# A two-helix minibinder for the putative cysteine protease YraA

The surface covered on YraA, a putative cysteine protease from Planctomycetota, combines helices, a short stretch of strand and neighboring loops. It mixes leucines and aromatic rings with charged side chains, and a 65-residue binder lays two helices across it.

Target sequence: MKTLILVADGFEDLTLFLPWYRLREAGVDVRLACPLMHAITGAHGYAVEPDFAIHEVNPAEYDLLLIPHGSAVERLRQREEAVDVTRTFIEDGKLVAAIGHGAQLLISAGTLDGRRVTCSPGIRDDVRAAGALYRDEAVVTDGNLLTCRGADDLPAFAQVMMKLLAAPQRIKVEG

Starting binder: GEKERRLRELKQERFEKMEEILKDYLKELRESGDPEDDAEIMAEKIRKHKEVVAEIQGKMEEVLR

The two are predicted to dock like this:
Amino acid sequence: MKTLILVADGFEDLTLFLPWYRLREAGVDVRLACPLMHAITGAHGYAVEPDFAIHEVNPAEYDLLLIPHGSAVERLRQREEAVDVTRTFIEDGKLVAAIGHGAQLLISAGTLDGRRVTCSPGIRDDVRAAGALYRDEAVVTDGNLLTCRGADDLPAFAQVMMKLLAAPQRIKVEG
Amino acid sequence: GEKERRLRELKQERFEKMEEILKDYLKELRESGDPEDDAEIMAEKIRKHKEVVAEIQGKMEEVLR
């Protein structure tokens, strides 16, 4: 299992670190990608070092894309490579998890038409305008898309995320 | 000046307290064997983080008064 997290300056600290450490302690290989290789600073000053620039990412290597909350998503959605990676994960049927403002990147990728989602209340009108079916719920699952309202809902979000990652693989009957 | 120094000290205090929360979180996850405990651990760290943010914000507002 391998997870890609998209980050930029202004990430919301809890929605990055709590899922990241939860995944890592479960034995999931987690990689952080950012638009430019430099130390990325969160909303409360906590810094992280990215593993890759986003343009270096090969989406085929990953099973989950995670987009944390924060003003960082506004920076990410302005980067063509971040939008392209996001669209590729969705179109390939891979698991995509977006927390709070993370849904802004899904809007930019043009992937929300007809999808059931939640998001930060501050962008509720934006996801609706993008054609999504907004739900005011802690966590919403719609096929390969998992969305979370915000940091307060991370315990419920993490439980769903871990269940989806642990889902039994189909048993091949033969080739 | 003195206000700038005090604000810088408060930001450092916030960082150190948040770093402690993350260290405790990681330690407790490693010791946990139960998904229900993991959710409660996470909820506790969220609550502690809110307390730190509110405390430091209050002190910063006093400095800026």

The structures are computed, and every effect on binding is a judgment from a modelled interface rather than a measurement. Each round makes swaps in the parent, the best binder so far, and is compared with it.

## The strand and the helical face

Problem: What happens when binder arginine 14 goes to glutamine and methionine 42 to leucine? Arg14 rests on target His44, while Met42 lies among target Leu18, Leu154, Pro155 and Ala158.

Solution: The pair is predicted to impair binding greatly, and the parent stays. Gln14 hydrogen-bonds to the backbone of target His44, but Leu42 keeps only Leu18 and Pro155. A shorter, branched chain may fill this hydrophobic patch poorly, though either swap could be responsible.

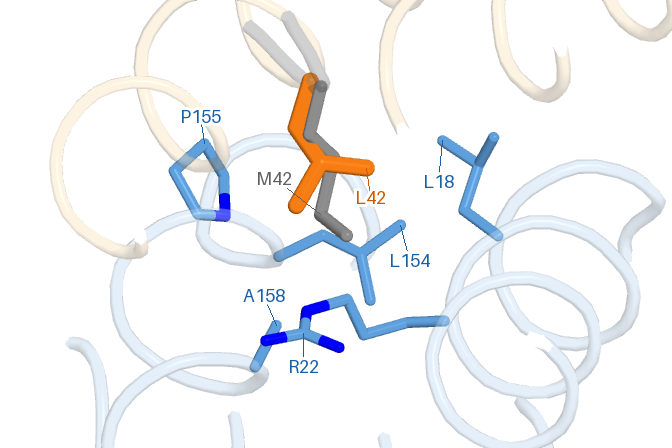
Methionine 42 to leucine beside target Leu18, Leu154, Pro155 and Ala158, with the old side chain gray, the new one orange and target residues blue. Throughout, dashed lines are the polar contacts of just the one model drawn; some don't hold up in repeat predictions, and the text doesn't count them.

Problem: Binder Phe15 leans on target Tyr46, and binder His49 on target Leu14. What follows from phenylalanine 15 to leucine with histidine 49 to threonine?

Solution: Predicted binding is about the same, so the parent stands. Both replacements keep their partners, suggesting that neither contact requires a ring.

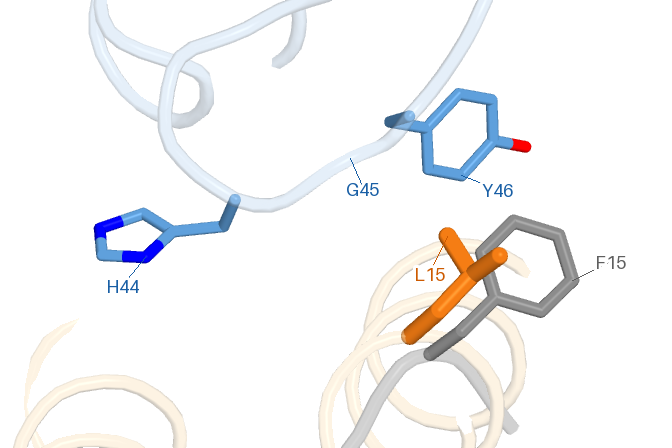
Phenylalanine 15 to leucine beside target His44, Gly45 and Tyr46.

Problem: Binder Glu19 lies against target Tyr46, whereas Gly58 has no steady partner. How do glutamate 19 to aspartate and glycine 58 to alanine fare?

Solution: No real change in binding is predicted, and neither swap is kept. Asp19 adds a hydrogen bond to target Tyr46, while Ala58 makes no lasting contact. An extra hydrogen bond need not pay, perhaps because it replaces bonds to water.

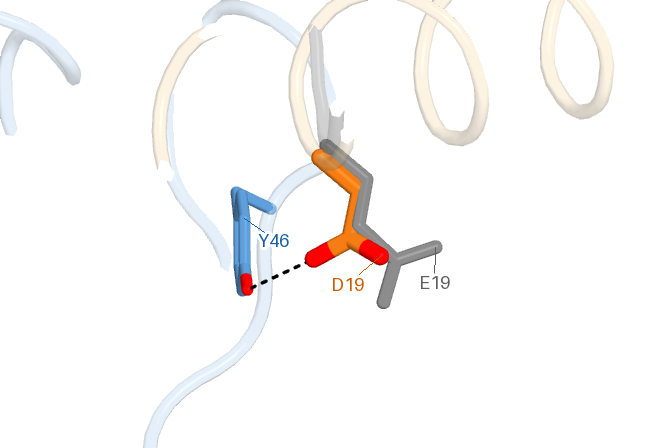
Glutamate 19 to aspartate beside target Tyr46.

Problem: What if glutamate 19 to aspartate comes with leucine 22 to glutamine? Binder Glu19 touches target Tyr46, and Leu22 nestles against target Phe17 and Tyr46.

Solution: This combination is predicted to impair binding and is dropped. Gln22 keeps both rings, reaches target Tyr21 and hydrogen-bonds to Tyr46, while Asp19 merely touches Tyr46. Since Asp19 is tolerated in the previous round, the likelier cost is a polar amide among aromatic rings.

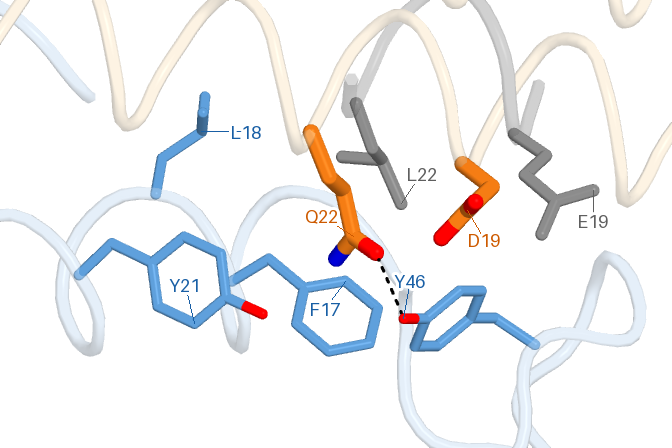
Leucine 22 to glutamine and glutamate 19 to aspartate, with target Phe17, Leu18, Tyr21 and Tyr46.

## Around target Arg22 and Tyr46

Problem: Binder Phe15 contacts target Tyr46, and binder Pro35 only grazes target Gln159. What comes of phenylalanine 15 to valine with proline 35 to aspartate?

Solution: Together they are predicted to improve binding, and both enter the parent. Val15 sits against target Gly45 and Tyr46, and Asp35 forms a salt bridge with target Arg22. The new charge pair is a plausible reason, although neither swap is tested alone.

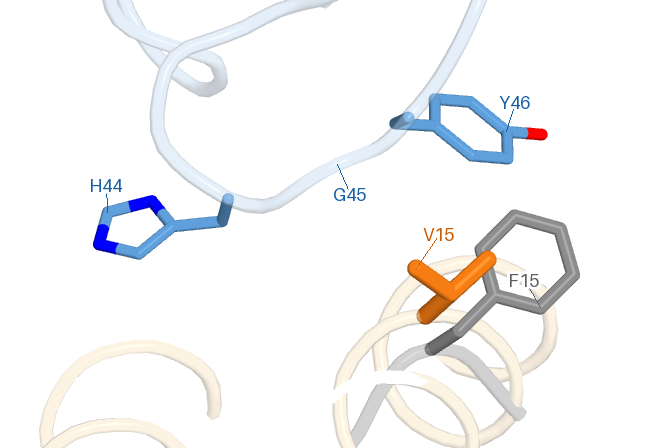
Phenylalanine 15 to valine beside target His44, Gly45 and Tyr46.

Problem: Binder Asp35 and Asp38 both form salt bridges with target Arg22. What is the effect of aspartate 35 to glutamate with aspartate 38 to serine?

Solution: Predicted binding holds level, leaving the parent in place. Glu35 keeps its bridge, while Ser38 touches the arginine without a charge to offer. One acidic partner may be enough here.

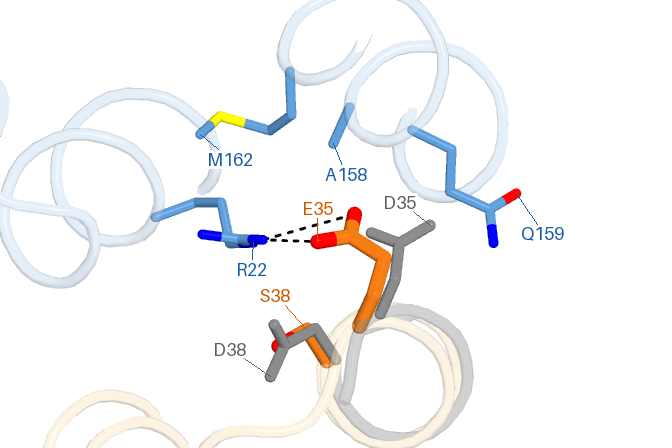
Aspartate 35 to glutamate and aspartate 38 to serine, with target Arg22, Ala158, Gln159 and Met162.

Problem: In this parent, binder Met18 just brushes target Asp13, and Glu19 rests on target Tyr46. What about methionine 18 to isoleucine with glutamate 19 to aspartate?

Solution: The swaps are predicted to improve binding, and both are carried forward. Ile18 fits against target His44 and Tyr46, Asp19 hydrogen-bonds to Tyr46, and binder His49 gains a hydrogen bond to target Asp13. Asp19 brings no gain in earlier rounds, which points toward the isoleucine's packing, but the two may cooperate.

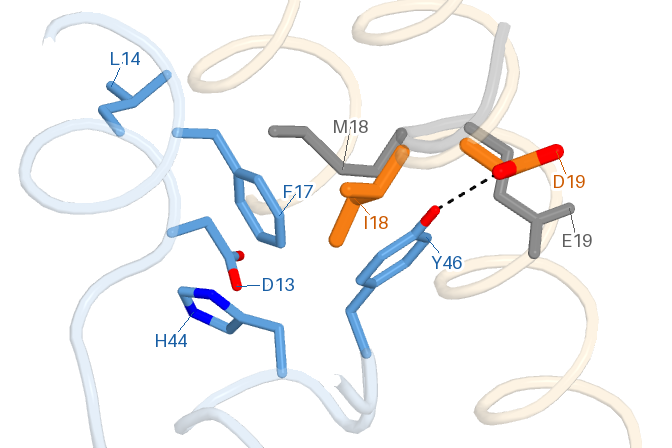
Methionine 18 to isoleucine and glutamate 19 to aspartate, with target Asp13, Leu14, Phe17, His44 and Tyr46.

## Around target Leu18 and Tyr21

Problem: Binder Arg14 touches target His44 and hydrogen-bonds to its backbone. Binder Tyr25 covers target Leu18 and Tyr21 and hydrogen-bonds to the Leu18 backbone. How do arginine 14 to histidine and tyrosine 25 to threonine compare?

Solution: They are predicted to impair binding, so the parent remains. His14 and Thr25 keep the same neighbors but lose both backbone hydrogen bonds, and binder Leu29 leaves target Arg22 and Glu25. The shorter side chains probably cannot reach those backbone groups.

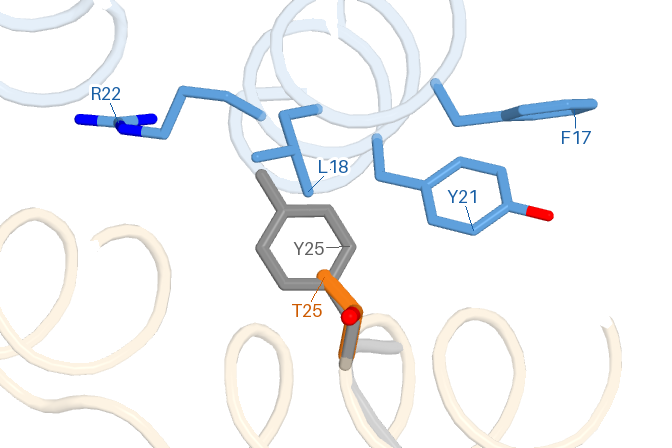
Tyrosine 25 to threonine among target Phe17, Leu18, Tyr21 and Arg22.

Problem: Binder Glu36 skims target Gln159, and binder Lys45 skims target Leu14. What do glutamate 36 to aspartate and lysine 45 to alanine do?

Solution: They leave predicted binding essentially unchanged and are not adopted. Asp36 stays marginal, and Ala45 meets target Leu18. Both positions seem peripheral.

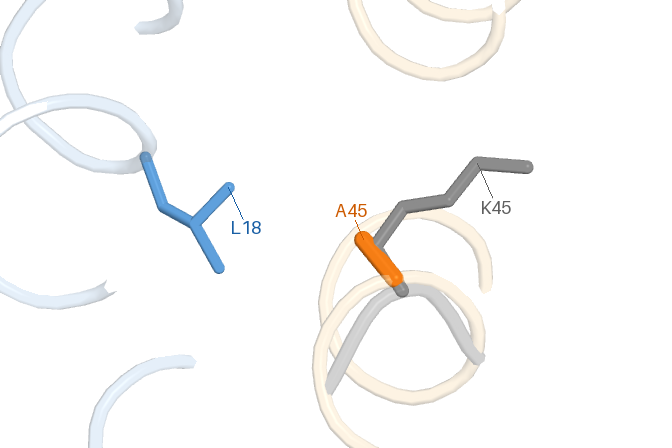
Lysine 45 to alanine beside target Leu18.

Problem: Binder Leu26 presses on target Tyr21 and Glu25, while Met42 spans target Leu18, Arg22, Leu154, Pro155 and Ala158. Where do leucine 26 to lysine and methionine 42 to asparagine lead?

Solution: Binding is predicted to be severely impaired, and the parent is retained. Lys26 hardly reaches target Glu25 despite their opposite charges, and Asn42 holds only Leu18 and Pro155. Lost hydrophobic packing is the likely cost, and the shrunken footprint at 42 echoes that of leucine.

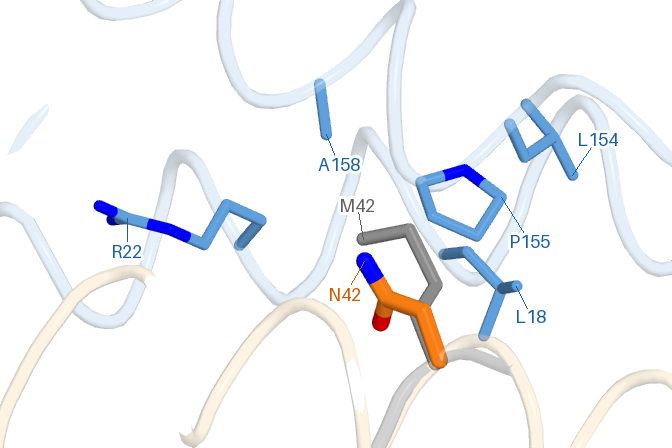
Methionine 42 to asparagine among target Leu18, Arg22, Leu154, Pro155 and Ala158.

## The loops and the charged rim

Problem: Binder Ala43 has slight contact with target Pro155, while His49 touches target Asp13 and Leu14 and hydrogen-bonds to Asp13. What results from alanine 43 to serine with histidine 49 to tyrosine?

Solution: The prediction shows little difference in binding, and the parent carries on. Ser43 remains marginal. Tyr49 keeps the histidine's contacts and adds a hydrogen bond to target His44, but binder Ile18 loses touch with His44, so gain and loss may cancel.

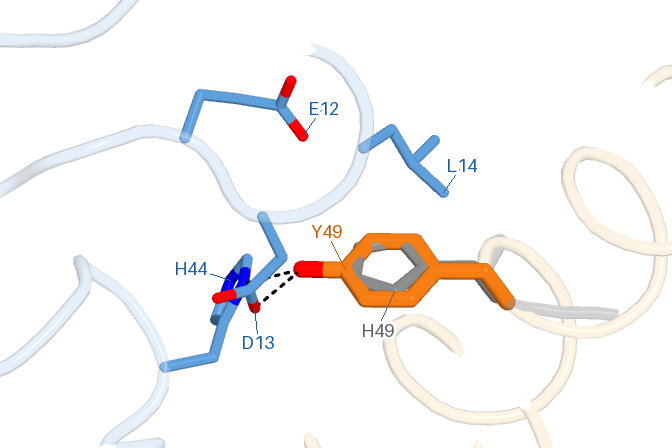
Histidine 49 to tyrosine beside target Glu12, Asp13, Leu14 and His44.

Problem: Binder Arg14 bonds to the backbone of target His44. Binder Arg30 forms a salt bridge with target Glu25 but sits near the like charge of Arg24. What happens with arginine 14 to asparagine and arginine 30 to tyrosine?

Solution: These swaps are predicted to impair binding sharply and are discarded. The binder cannot be placed reliably, so no new contacts can be read. Losing both arginines' polar interactions may outweigh any relief from repulsion.

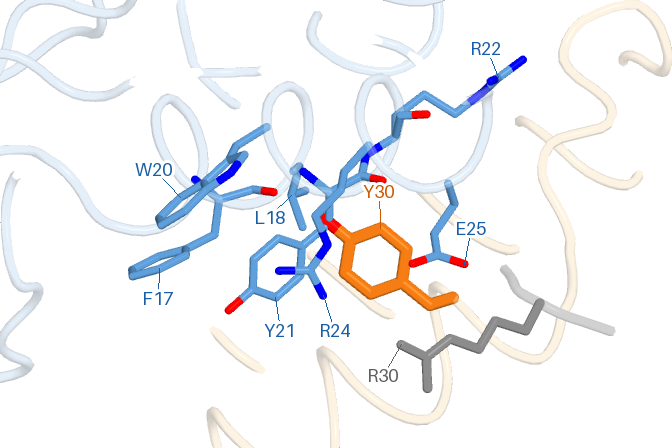
Arginine 30 to tyrosine, laid onto the parent's pose, with target Tyr21, Arg22, Arg24 and Glu25.

Problem: Binder Ile18 lies against target His44 and Tyr46, and Ala39 only grazes target Pro155 and Gln159. How do isoleucine 18 to threonine and alanine 39 to valine fare?

Solution: They are predicted to impair binding, and the parent stays. Val39 settles on target Gln159, but Thr18 keeps only Tyr46. Binder Val15 also loses target Tyr46, and His49 its hydrogen bond to Asp13. A smaller, more polar residue at 18 may loosen this cluster.

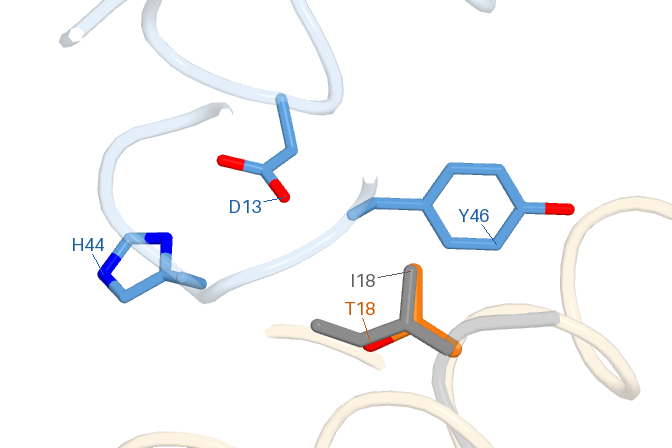
Isoleucine 18 to threonine beside target Asp13, His44 and Tyr46.

Problem: Binder Asp38 forms a salt bridge with target Arg22, and binder Lys50 with target Asp152. What follows from aspartate 38 to glutamate with lysine 50 to leucine?

Solution: The pair is predicted to impair binding heavily and is set aside. No dependable placement emerges. Position 38 tolerates serine alongside Glu35, so suspicion falls on the lost lysine charge, although the longer glutamate could also fit badly.

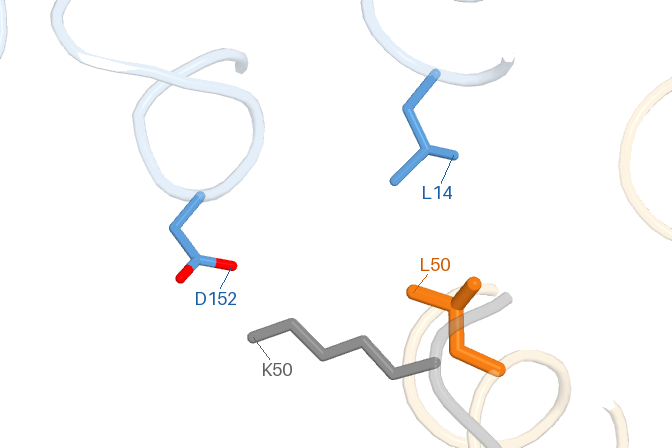
Lysine 50 to leucine, laid onto the parent's pose, with target Leu14 and Asp152.

Problem: Binder Ile18 contacts target His44 and Tyr46, and Asp19 hydrogen-bonds to Tyr46. What do isoleucine 18 to asparagine and aspartate 19 to leucine bring?

Solution: Binding is predicted to be greatly impaired, so neither is kept. The modelled arrangement is too uncertain to interpret. Reversing the hydrophobic and polar roles plausibly sacrifices both the packing and the hydrogen bond.

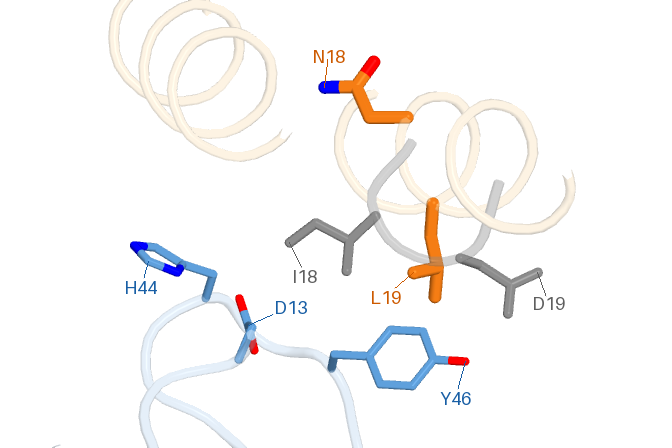
Isoleucine 18 to asparagine and aspartate 19 to leucine, laid onto the parent's pose, with target Asp13, His44 and Tyr46.

Problem: Binder Arg30 pairs with target Glu25 near Arg24, and binder Ile46 sits among target Leu14, Leu18 and Pro155. What about arginine 30 to histidine with isoleucine 46 to phenylalanine?

Solution: This variant is predicted to impair binding by a wide margin, and the parent holds. His30 trades the salt bridge for a hydrogen bond. Phe46 keeps target Leu14 but exchanges Leu18 and Pro155 for Ala151, Asp152 and Leu154, while binder His49 loses target Asp13. The ring may be too bulky, and the missing charge may contribute.

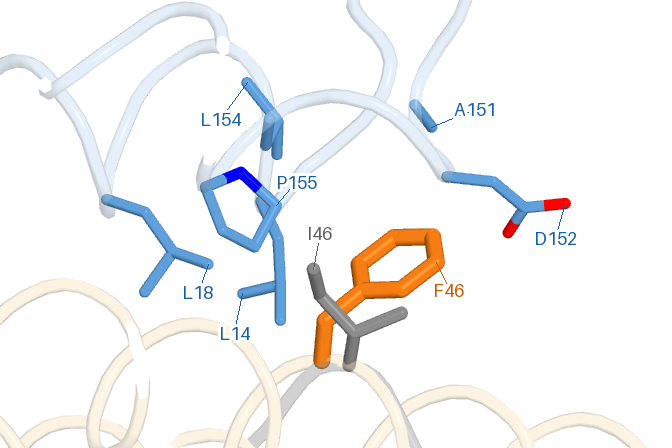
Isoleucine 46 to phenylalanine among target Leu14, Leu18, Ala151, Asp152, Leu154 and Pro155.

Problem: Binder Val15 touches target Gly45 and Tyr46, while His49 lies against target Leu14 and hydrogen-bonds to Asp13. What comes of valine 15 to leucine with histidine 49 to phenylalanine?

Solution: Predicted binding scarcely moves, and the parent stands. Leu15 keeps the same partners. Phe49 contacts target Asp13, Leu14 and His44 without hydrogen bonding, while binder Ile18 loses His44. The bond to Asp13 therefore appears replaceable.

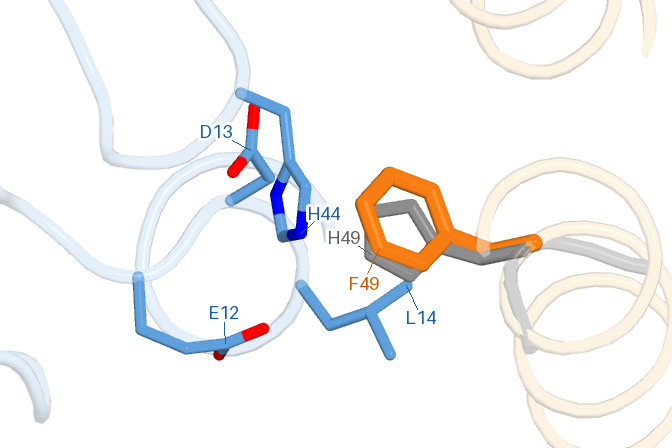
Histidine 49 to phenylalanine beside target Glu12, Asp13, Leu14 and His44.

## The whole interface

The best design is the parent from round 7, carrying phenylalanine 15 to valine, methionine 18 to isoleucine, glutamate 19 to aspartate and proline 35 to aspartate. It is predicted to bind far better than the start, with a confidently modelled interface.

Final binder: GEKERRLRELKQERVEKIDEILKDYLKELRESGDDEDDAEIMAEKIRKHKEVVAEIQGKMEEVLR

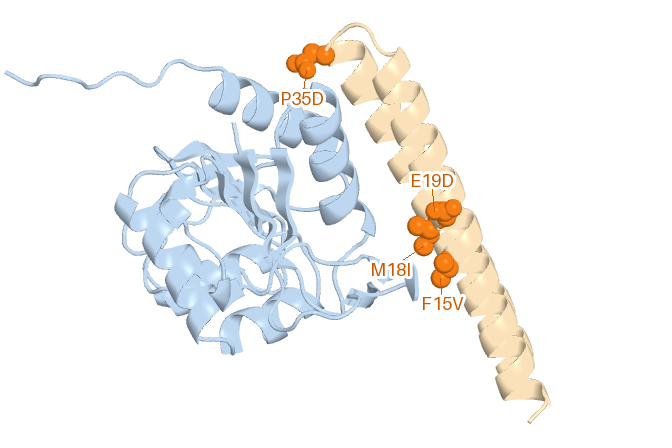
The final complex, with the target pale blue, the binder pale orange and side chains that differ from the start as orange spheres.

Because the swaps come in pairs, preferences at single positions are inferences. The predictions favor hydrophobic side chains of suitable shape. On the binder's first helix, Ile18 and Leu22 cover target His44, Tyr46 and Phe17, while Tyr25 and Leu26 meet target Tyr21. On the second, long, flexible Met42 and compact Ile46 cover the patch around target Leu18 and Pro155.

Around this core, the predictions favor binder Arg14 at the backbone of target His44, Asp19 at target Tyr46, an acid facing target Arg22, Arg30 opposite target Glu25 and Lys50 opposite target Asp152. Binder position 15 accepts several hydrophobic residues, and 49 accepts both polar and aromatic ones. The changes to avoid, by these predictions, are polar residues at binder positions 18, 22, 26 and 42, shorter side chains at 25 and 42, a bulky ring at 46, and loss of the long, basic side chains at 14, 30 and 50.